Substitutions in a nanobody designed against Rhizobium NifT

The starting design was a 125-residue nanobody (VHH) that sat against its target, the putative nitrogen fixation protein NifT from Rhizobium, through its CDR2 and CDR3 loops. All structures and binding outcomes described here were predicted by computation, and none came from an assay.

Target sequence (possibly a single domain of the protein): MRVTISRTDVGLSAYIHKKDLEEPIVSVEHKNLWGGSILLKNGWRIALPDLSQNRHLPVTVDARRLSR

Starting nanobody sequence: EVQLLESGGGLVQPGGSLRLSCAASGRTDSINAMGWFRQAPGKGREFVATISDILDSTYYGDSVKGRFTISRDNSKNTAYLQMNSLRAEDTAVYYCAAEGSIPIDVRKPSQYSYWGQGTQVTVSS

Predicted starting complex, target first:
């Protein structure tokens, strides 16, 4: 699914395009984000692709929602 | 448990600069965000700046953008606030704050579990 990671004035957020849903990121597996999972405030866990280099936010990627 | 100790406050003339430091001790490996709030007499606490472990992201209050810079040393135990182009309205007690979880809104004092005792900054001719 298409997910946009953004730095807002208040923190980090994820936007899920197909759902028109924007949620704060409340936990991360990797402090550099990429190649790890993120936890959204709504309880969704999303696996981010591994990017070999850091990118400036906002970044749009294809990501996978993790079950459970 | 985290304890915060501010330093670097003082008296400075308008247009001058100061650098505040906040040293963290205790379970510092659990800190995700360190930041600064300020309180002038008769006013509520105003957000100044925060630095987050996540992407080393920085956030600034509208009144200080372009003049203040938050940073952190490589040990991650100390945060710094470089204050340039100081004005009389910057006069306040500056409080260091820290949080172990990722703040949903870095501007809200309620998002931070740990606080320093404050350091006075006075901008006066």
């Amino acid at each position: 699914m298409r997910v946009t990671i953004s730095r807002t004035d208040v923190g980090l957020s994820a936007y899920i395009h197909k759902k028109d849903l924007e949620e704060p990121i409340v936990s991360v597996e990797h402090k550099n984000l990429w190649g790890g999972s993120i936890l959204l405030k709504n309880g969704w866990r999303i696996a981010l692709p591994d990017l070999s280099q850091n990118r400036h936010l906002p970044v749009t990627v294809d990501a996978r929602r993790l079950s459970r | 448990e985290v304890q915060l100790l501010e330093s670097g406050g003082g008296l400075v003339q308008p247009g001058g600069s100061l650098r505040l430091s906040c040293a963290a001790s205790g379970r510092t490996d659990s800190i995700n965000a360190m930041g600064w709030f300020r309180q002038a007499p008769g006013k509520g606490r105003e957000f100044v700046a925060t630095i987050s472990d996540i992407l080393d992201s920085t956030y600034y209050g509208d009144s200080v953008k372009g003049r203040f810079t938050i940073s952190r040393d490589n040990s991650k135990n100390t945060a710094y606030l470089q204050m340039n182009s100081l004005r009389a309205e910057d006069t306040a007690v500056y409080y260091c704050a820290a949080e172990g979880s990722i703040p949903i809104d870095v501007r809200k004092p309620s998002q931070y579990s740990y606080w320093g005792q404050g350091t006075q900054v006075t901008v006066s001719s």

Residues are numbered sequentially along each chain, without an antibody scheme. In CDR2, Asp53, Ile54 and Leu55 gathered around the target's Lys31, while Thr58 and Tyr59 met its Arg7 to Gly11 segment. In CDR3, Ile102 and Ile104 lay along the target strand containing Val26, and Asp105, Val106 and Arg107 surrounded the target's Val10, with Val106 forming a backbone-to-backbone hydrogen bond to it. Each round compared a substitution in the nanobody with the parent, the best design up to that point.

Round 1 put proline in place of Thr58, a CDR2 residue whose backbone hydrogen-bonded to the target's Arg7. The substitution was computed to be strongly unfavorable. No reliable binding pose emerged, possibly because the proline ring restricted the backbone that had made this bond.

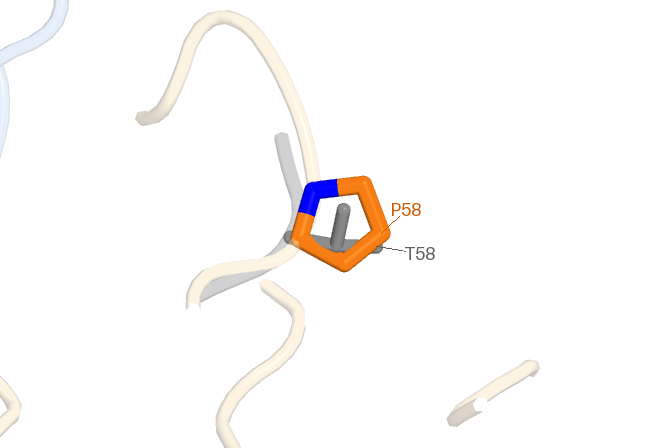
Proline in place of Thr58, laid onto the parent's pose with no target residue near enough to draw; close-ups show the old side chain in gray, the new in orange and target residues in blue. Here and below, any dashes link polar atoms that lie close in one sampled model; the text follows the consensus of the predictions, so the two can differ.

Round 2 tested methionine in place of Ile104, which rested on the target's Pro24, Val26 and Lys41. The predicted effect was negative, and the variant could not be placed with confidence. A flexible, unbranched chain may have fitted this shallow-looking contact less well than a compact, branched one.

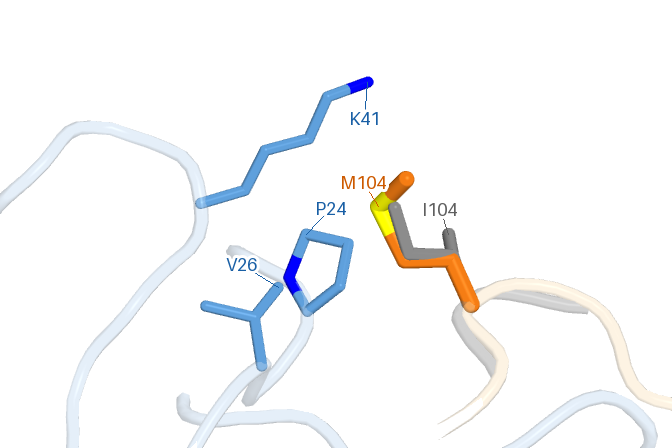
Methionine in place of Ile104, with target Pro24, Val26 and Lys41.

In round 3, phenylalanine took the place of Arg107, which lay against the target's Val10. This was predicted to destabilize the complex greatly, and the binding mode became uncertain. Although valine is nonpolar, a rigid ring may have been unable to follow the path of the flexible arginine chain.

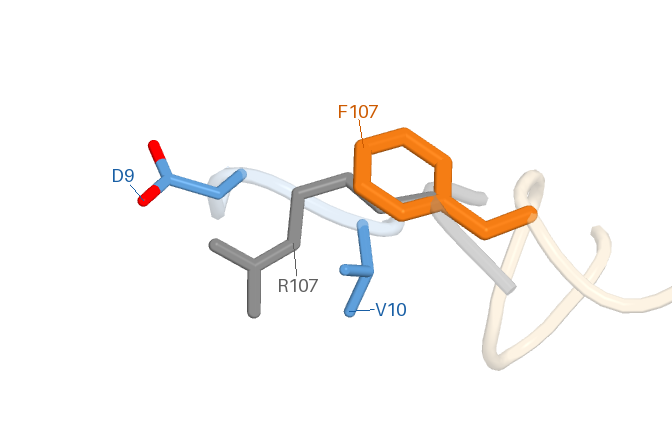
Phenylalanine in place of Arg107, with target Asp9 and Val10.

Round 4 introduced isoleucine in place of the nanobody's Asn32, a CDR1 residue with no persistent target contact. The substitution was computed to be favorable, and the variant became the parent. Ile32 only grazed the target's Lys31, too little to explain the gain; an indirect effect on the neighboring loops was possible.

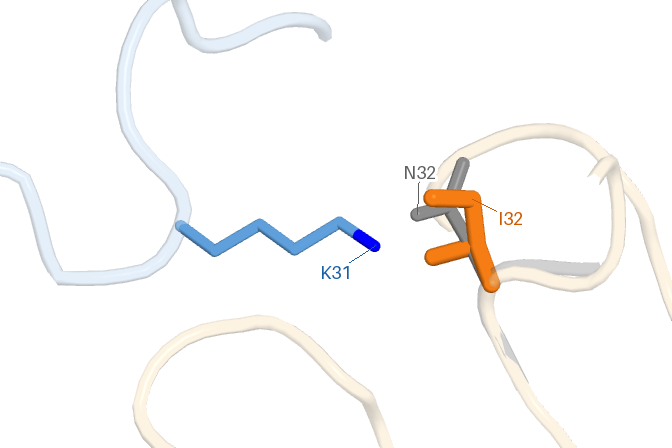
Isoleucine in place of the nanobody's Asn32, with target Lys31.

Round 5 placed glycine at Asp105, one of the CDR3 residues touching the target's Val10. The predicted effect was negative. Gly105 scarcely reached Val10, and the nanobody's Tyr59 lost its contact with that residue, although Arg107 gained a hydrogen bond to the backbone of target Asp9. The aspartate may have helped shape the pocket around Val10.

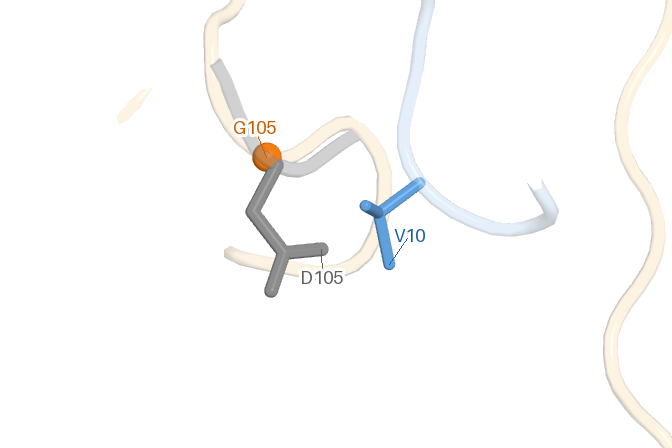
Glycine in place of Asp105, with target Val10.

Round 6 tested glycine in place of Asp53, which lay against the target's Lys31 and formed a salt bridge with it. A large destabilization of the complex was predicted. The variant had no dependable pose, plausibly because the lysine had lost its oppositely charged partner and CDR2 had become more flexible.

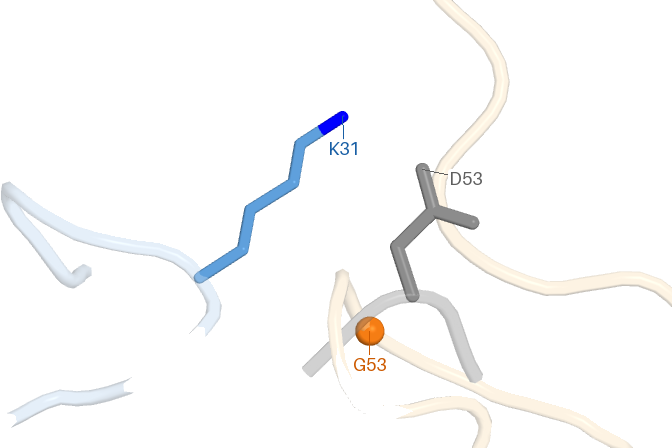
Glycine in place of Asp53, laid onto the parent's pose, with target Lys31.

Round 7 put phenylalanine in place of Asp105, beside the target's Val10. This was computed to be highly unfavorable. The ring made only marginal contact with Val10, and the nanobody's Tyr59 and Arg107 both lost theirs. Since removing the side chain and enlarging it each loosened this cluster, a small polar group seemed to suit the position.

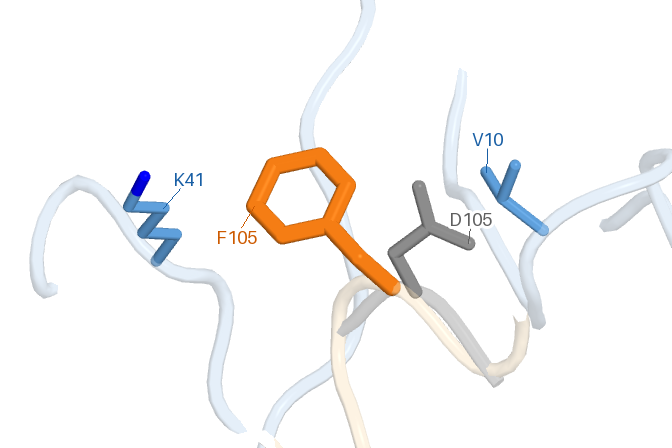
Phenylalanine in place of Asp105, with target Val10 and Lys41.

In round 8, proline replaced Asp53, the salt-bridge partner of the target's Lys31. The predicted effect was strongly negative, with no well-defined complex. Flexible glycine and rigid proline had fared alike, which pointed to the missing carboxylate as a shared cause.

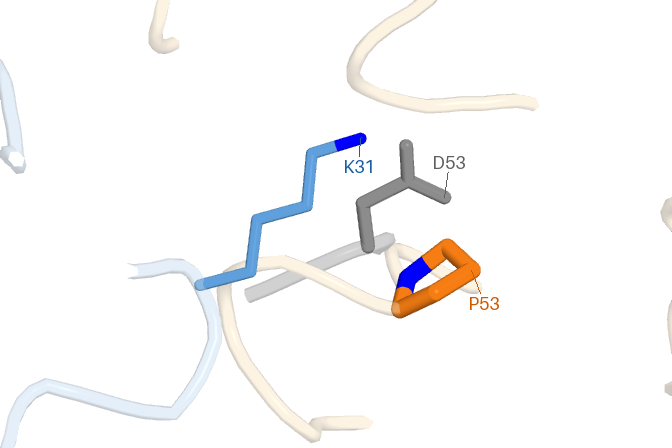
Proline in place of Asp53, laid onto the parent's pose, with target Lys31.

Round 9 examined leucine in place of Ile102, which spanned the target's Val26, Ser27 and Val28. The substitution was predicted to destabilize the complex. Leu102 touched Ile25 and Val26 but no longer Ser27 or Val28, while the nanobody's Tyr59 picked up a contact with target Asp9. Leucine and isoleucine are isomers, so the position of the branch probably determined the fit along this strand.

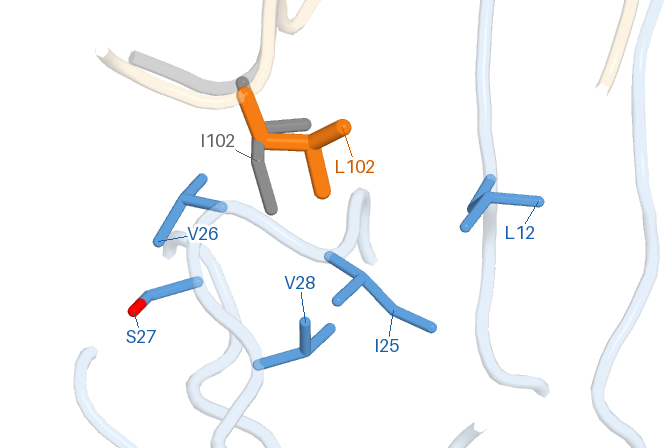
Leucine in place of Ile102, with target Leu12 and Ile25 through Val28.

Round 10 brought arginine in place of Ile102, on the same stretch from target Val26 to Val28. The computed result was very unfavorable, and the nanobody's placement was left unresolved. A long, charged side chain was probably a poor match for a surface dominated by valines.

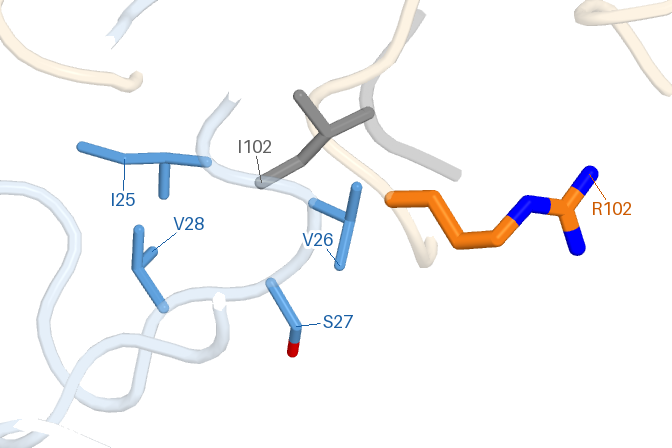
Arginine in place of Ile102, with target Ile25 through Val28.

Round 11 used valine in place of Ile54, which nestled against the target's Leu12, Val28 and Lys31. The predicted effect was neutral, and the parent was retained. Val54 gave up Lys31 but kept Leu12 and Val28, suggesting that the nonpolar contacts were the ones that mattered.

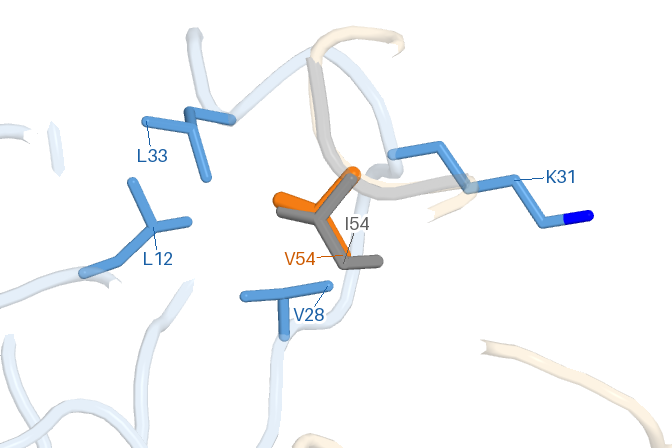
Valine in place of Ile54, with target Leu12, Val28, Lys31 and Leu33.

In round 12, histidine replaced Pro103, a CDR3 residue that only brushed the target's Val10. This was predicted to destabilize the complex severely, and no trustworthy pose was obtained. So light a contact did not account for the loss; the proline may instead have held the loop so that Ile102 and Ile104 faced the target.

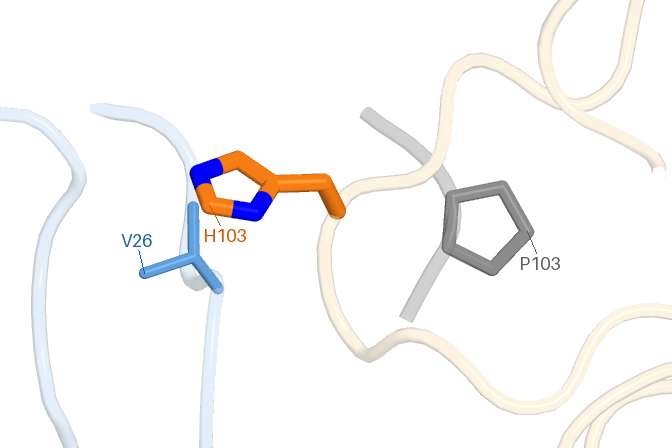
Histidine in place of Pro103, laid onto the parent's pose, with target Val26.

Round 13 tested alanine in place of Tyr59, whose ring covered the target's Arg7, Val10 and Gly11. The predicted effect was large and negative. The variant lacked a clear binding mode, probably because a methyl group could not replace the broad surface that the ring had presented to this segment.

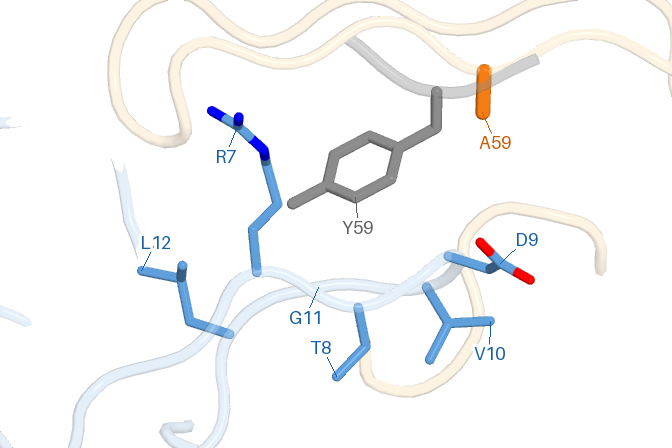
Alanine in place of Tyr59, with target Arg7 through Leu12.

Round 14 tested tryptophan in place of Tyr59, over the same target residues, Arg7, Val10 and Gly11. It was predicted to stabilize the complex, and this variant, which also carried Ile32, became the parent. Trp59 kept those contacts, extended to Asp9 and Leu12, and hydrogen-bonded to the backbone of Thr8. The nanobody's Ile54 also gained a contact with target Leu33. The indole probably suited the site because it combined a wider flat face with an NH able to donate to a backbone carbonyl.

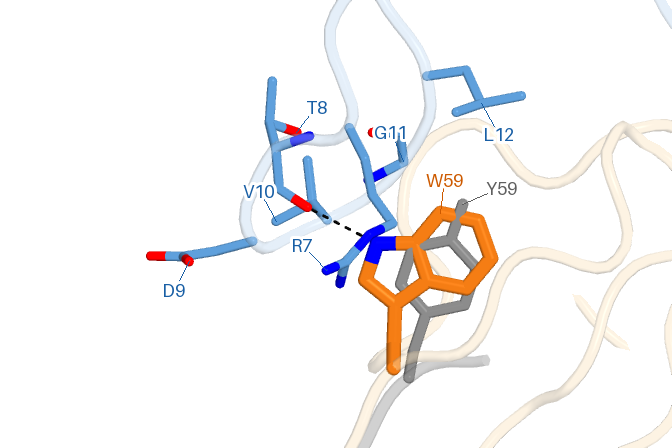
Tryptophan in place of Tyr59, with target Arg7 through Leu12.

Round 15 put threonine in place of Ile102, which still lay across the target's Val26, Ser27 and Val28. The substitution was computed to be unfavorable. Thr102 reached only Val26, and the nanobody's Ile54 drew away from target Lys31. Threonine branches as isoleucine does but is shorter and polar, so the site appeared to need length and nonpolar character as well as shape.

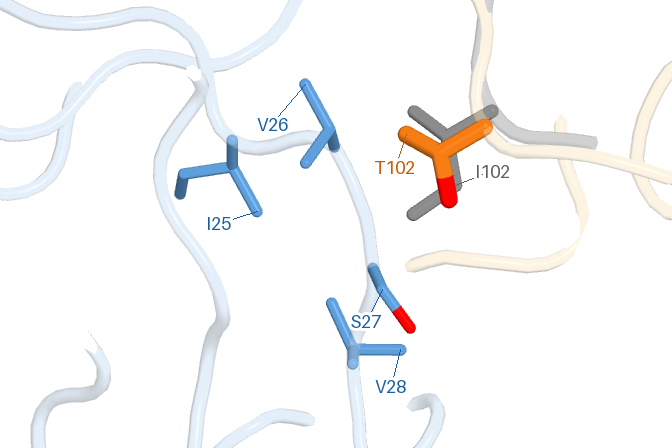
Threonine in place of Ile102, with target Ile25 through Val28.

In round 16, glutamate took the place of Asp53, which remained paired with the target's Lys31. The predicted effect was sharply negative, and the pose could not be determined with confidence. Because the charge was preserved, charge alone could not explain the preference for aspartate. The results at this position together suggested a need for a carboxylate held close to the backbone.

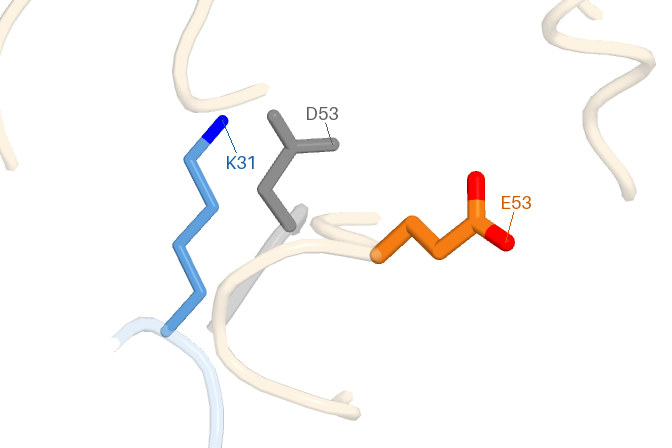
Glutamate in place of Asp53, laid onto the parent's pose, with target Lys31.

Round 17 introduced methionine in place of Leu55, which touched the target's Asn32, Leu33 and Leu57 and shared a backbone-to-backbone hydrogen bond with its Lys31. Predicted stability was essentially unchanged, so leucine stayed. Met55 reproduced all these interactions, as might be expected when the hydrogen bond involves no side chain and the replacement is similarly hydrophobic.

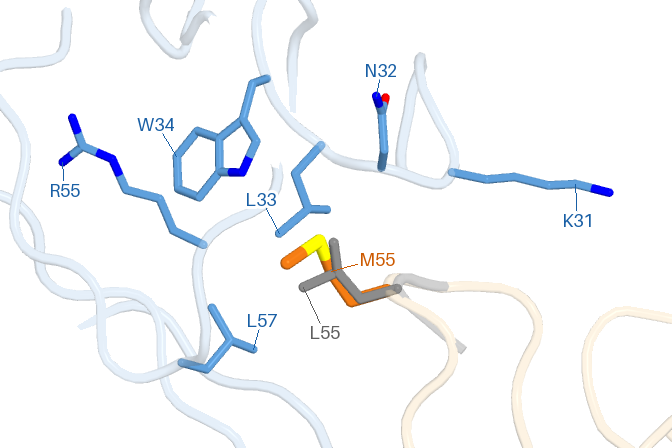
Methionine in place of Leu55, with target Lys31 through Trp34, Arg55 and Leu57.

Round 18 examined leucine in place of Ile104, against the target's Pro24, Val26 and Lys41. The substitution was computed to be about neutral and was not carried forward. Leu104 kept Pro24 and Lys41 but lost Val26; the nanobody's Trp59 also lost target Val10, and Ile102 lost target Val28. The contacts did not explain why these losses were tolerated, although the contrast with methionine suggested that a branched side chain suited the position.

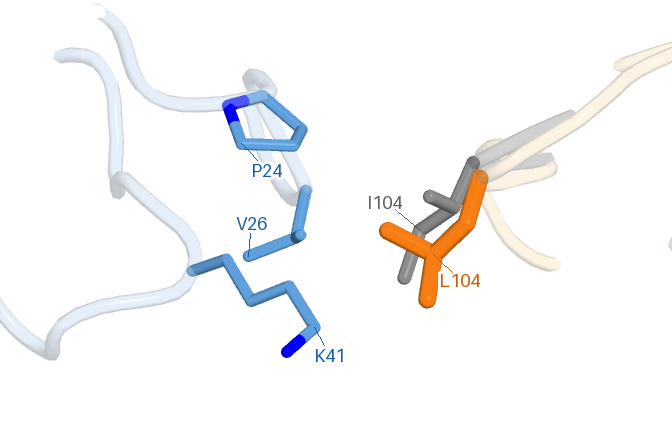
Leucine in place of Ile104, with target Pro24, Val26 and Lys41.

The best design overall came from round 14, with isoleucine in place of Asn32 and tryptophan in place of Tyr59. Its predicted binding was far more favorable than that of the starting design, and its interface was modelled with confidence.

Final nanobody sequence: EVQLLESGGGLVQPGGSLRLSCAASGRTDSIIAMGWFRQAPGKGREFVATISDILDSTWYGDSVKGRFTISRDNSKNTAYLQMNSLRAEDTAVYYCAAEGSIPIDVRKPSQYSYWGQGTQVTVSS

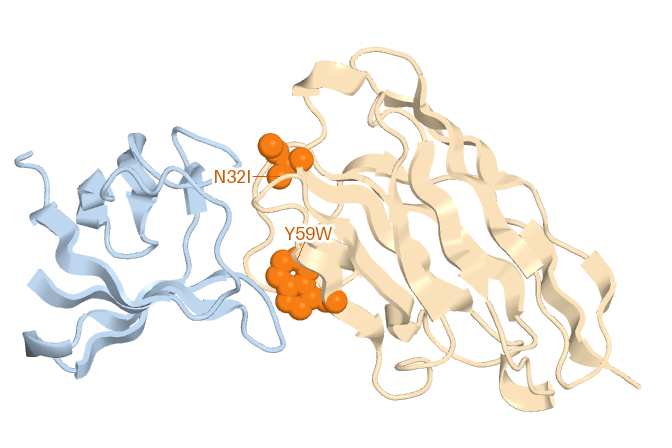
The whole final complex, with the target in pale blue, the nanobody in pale orange and the side chains that differ from the start as orange spheres.

Taken together, the predictions favored a binder that engaged several neighboring patches of NifT. Over the target's Arg7 to Leu12 segment, they favored a large aromatic at nanobody position 59, best of those tried a tryptophan, along with Asp105 and Arg107 around target Val10. Backbone hydrogen bonds from positions 55, 58 and 106 persisted in the best design. At the target's Lys31, they favored aspartate at position 53, flanked by hydrophobic residues: isoleucine or valine at 54, and leucine or methionine at 55. Along the target's Pro24 to Val28 stretch, they favored isoleucine at 102, proline at 103, and isoleucine or leucine at 104. Isoleucine at position 32 helped in the models for reasons that remained unclear.

The predictions argued against proline at position 58, a small side chain at 59, glycine at 105, phenylalanine at 105 or 107, histidine at 103, and polar or charged residues at 102. Even conservative exchanges carried a computed cost where the fit appeared exact, notably glutamate at 53, leucine at 102 and methionine at 104.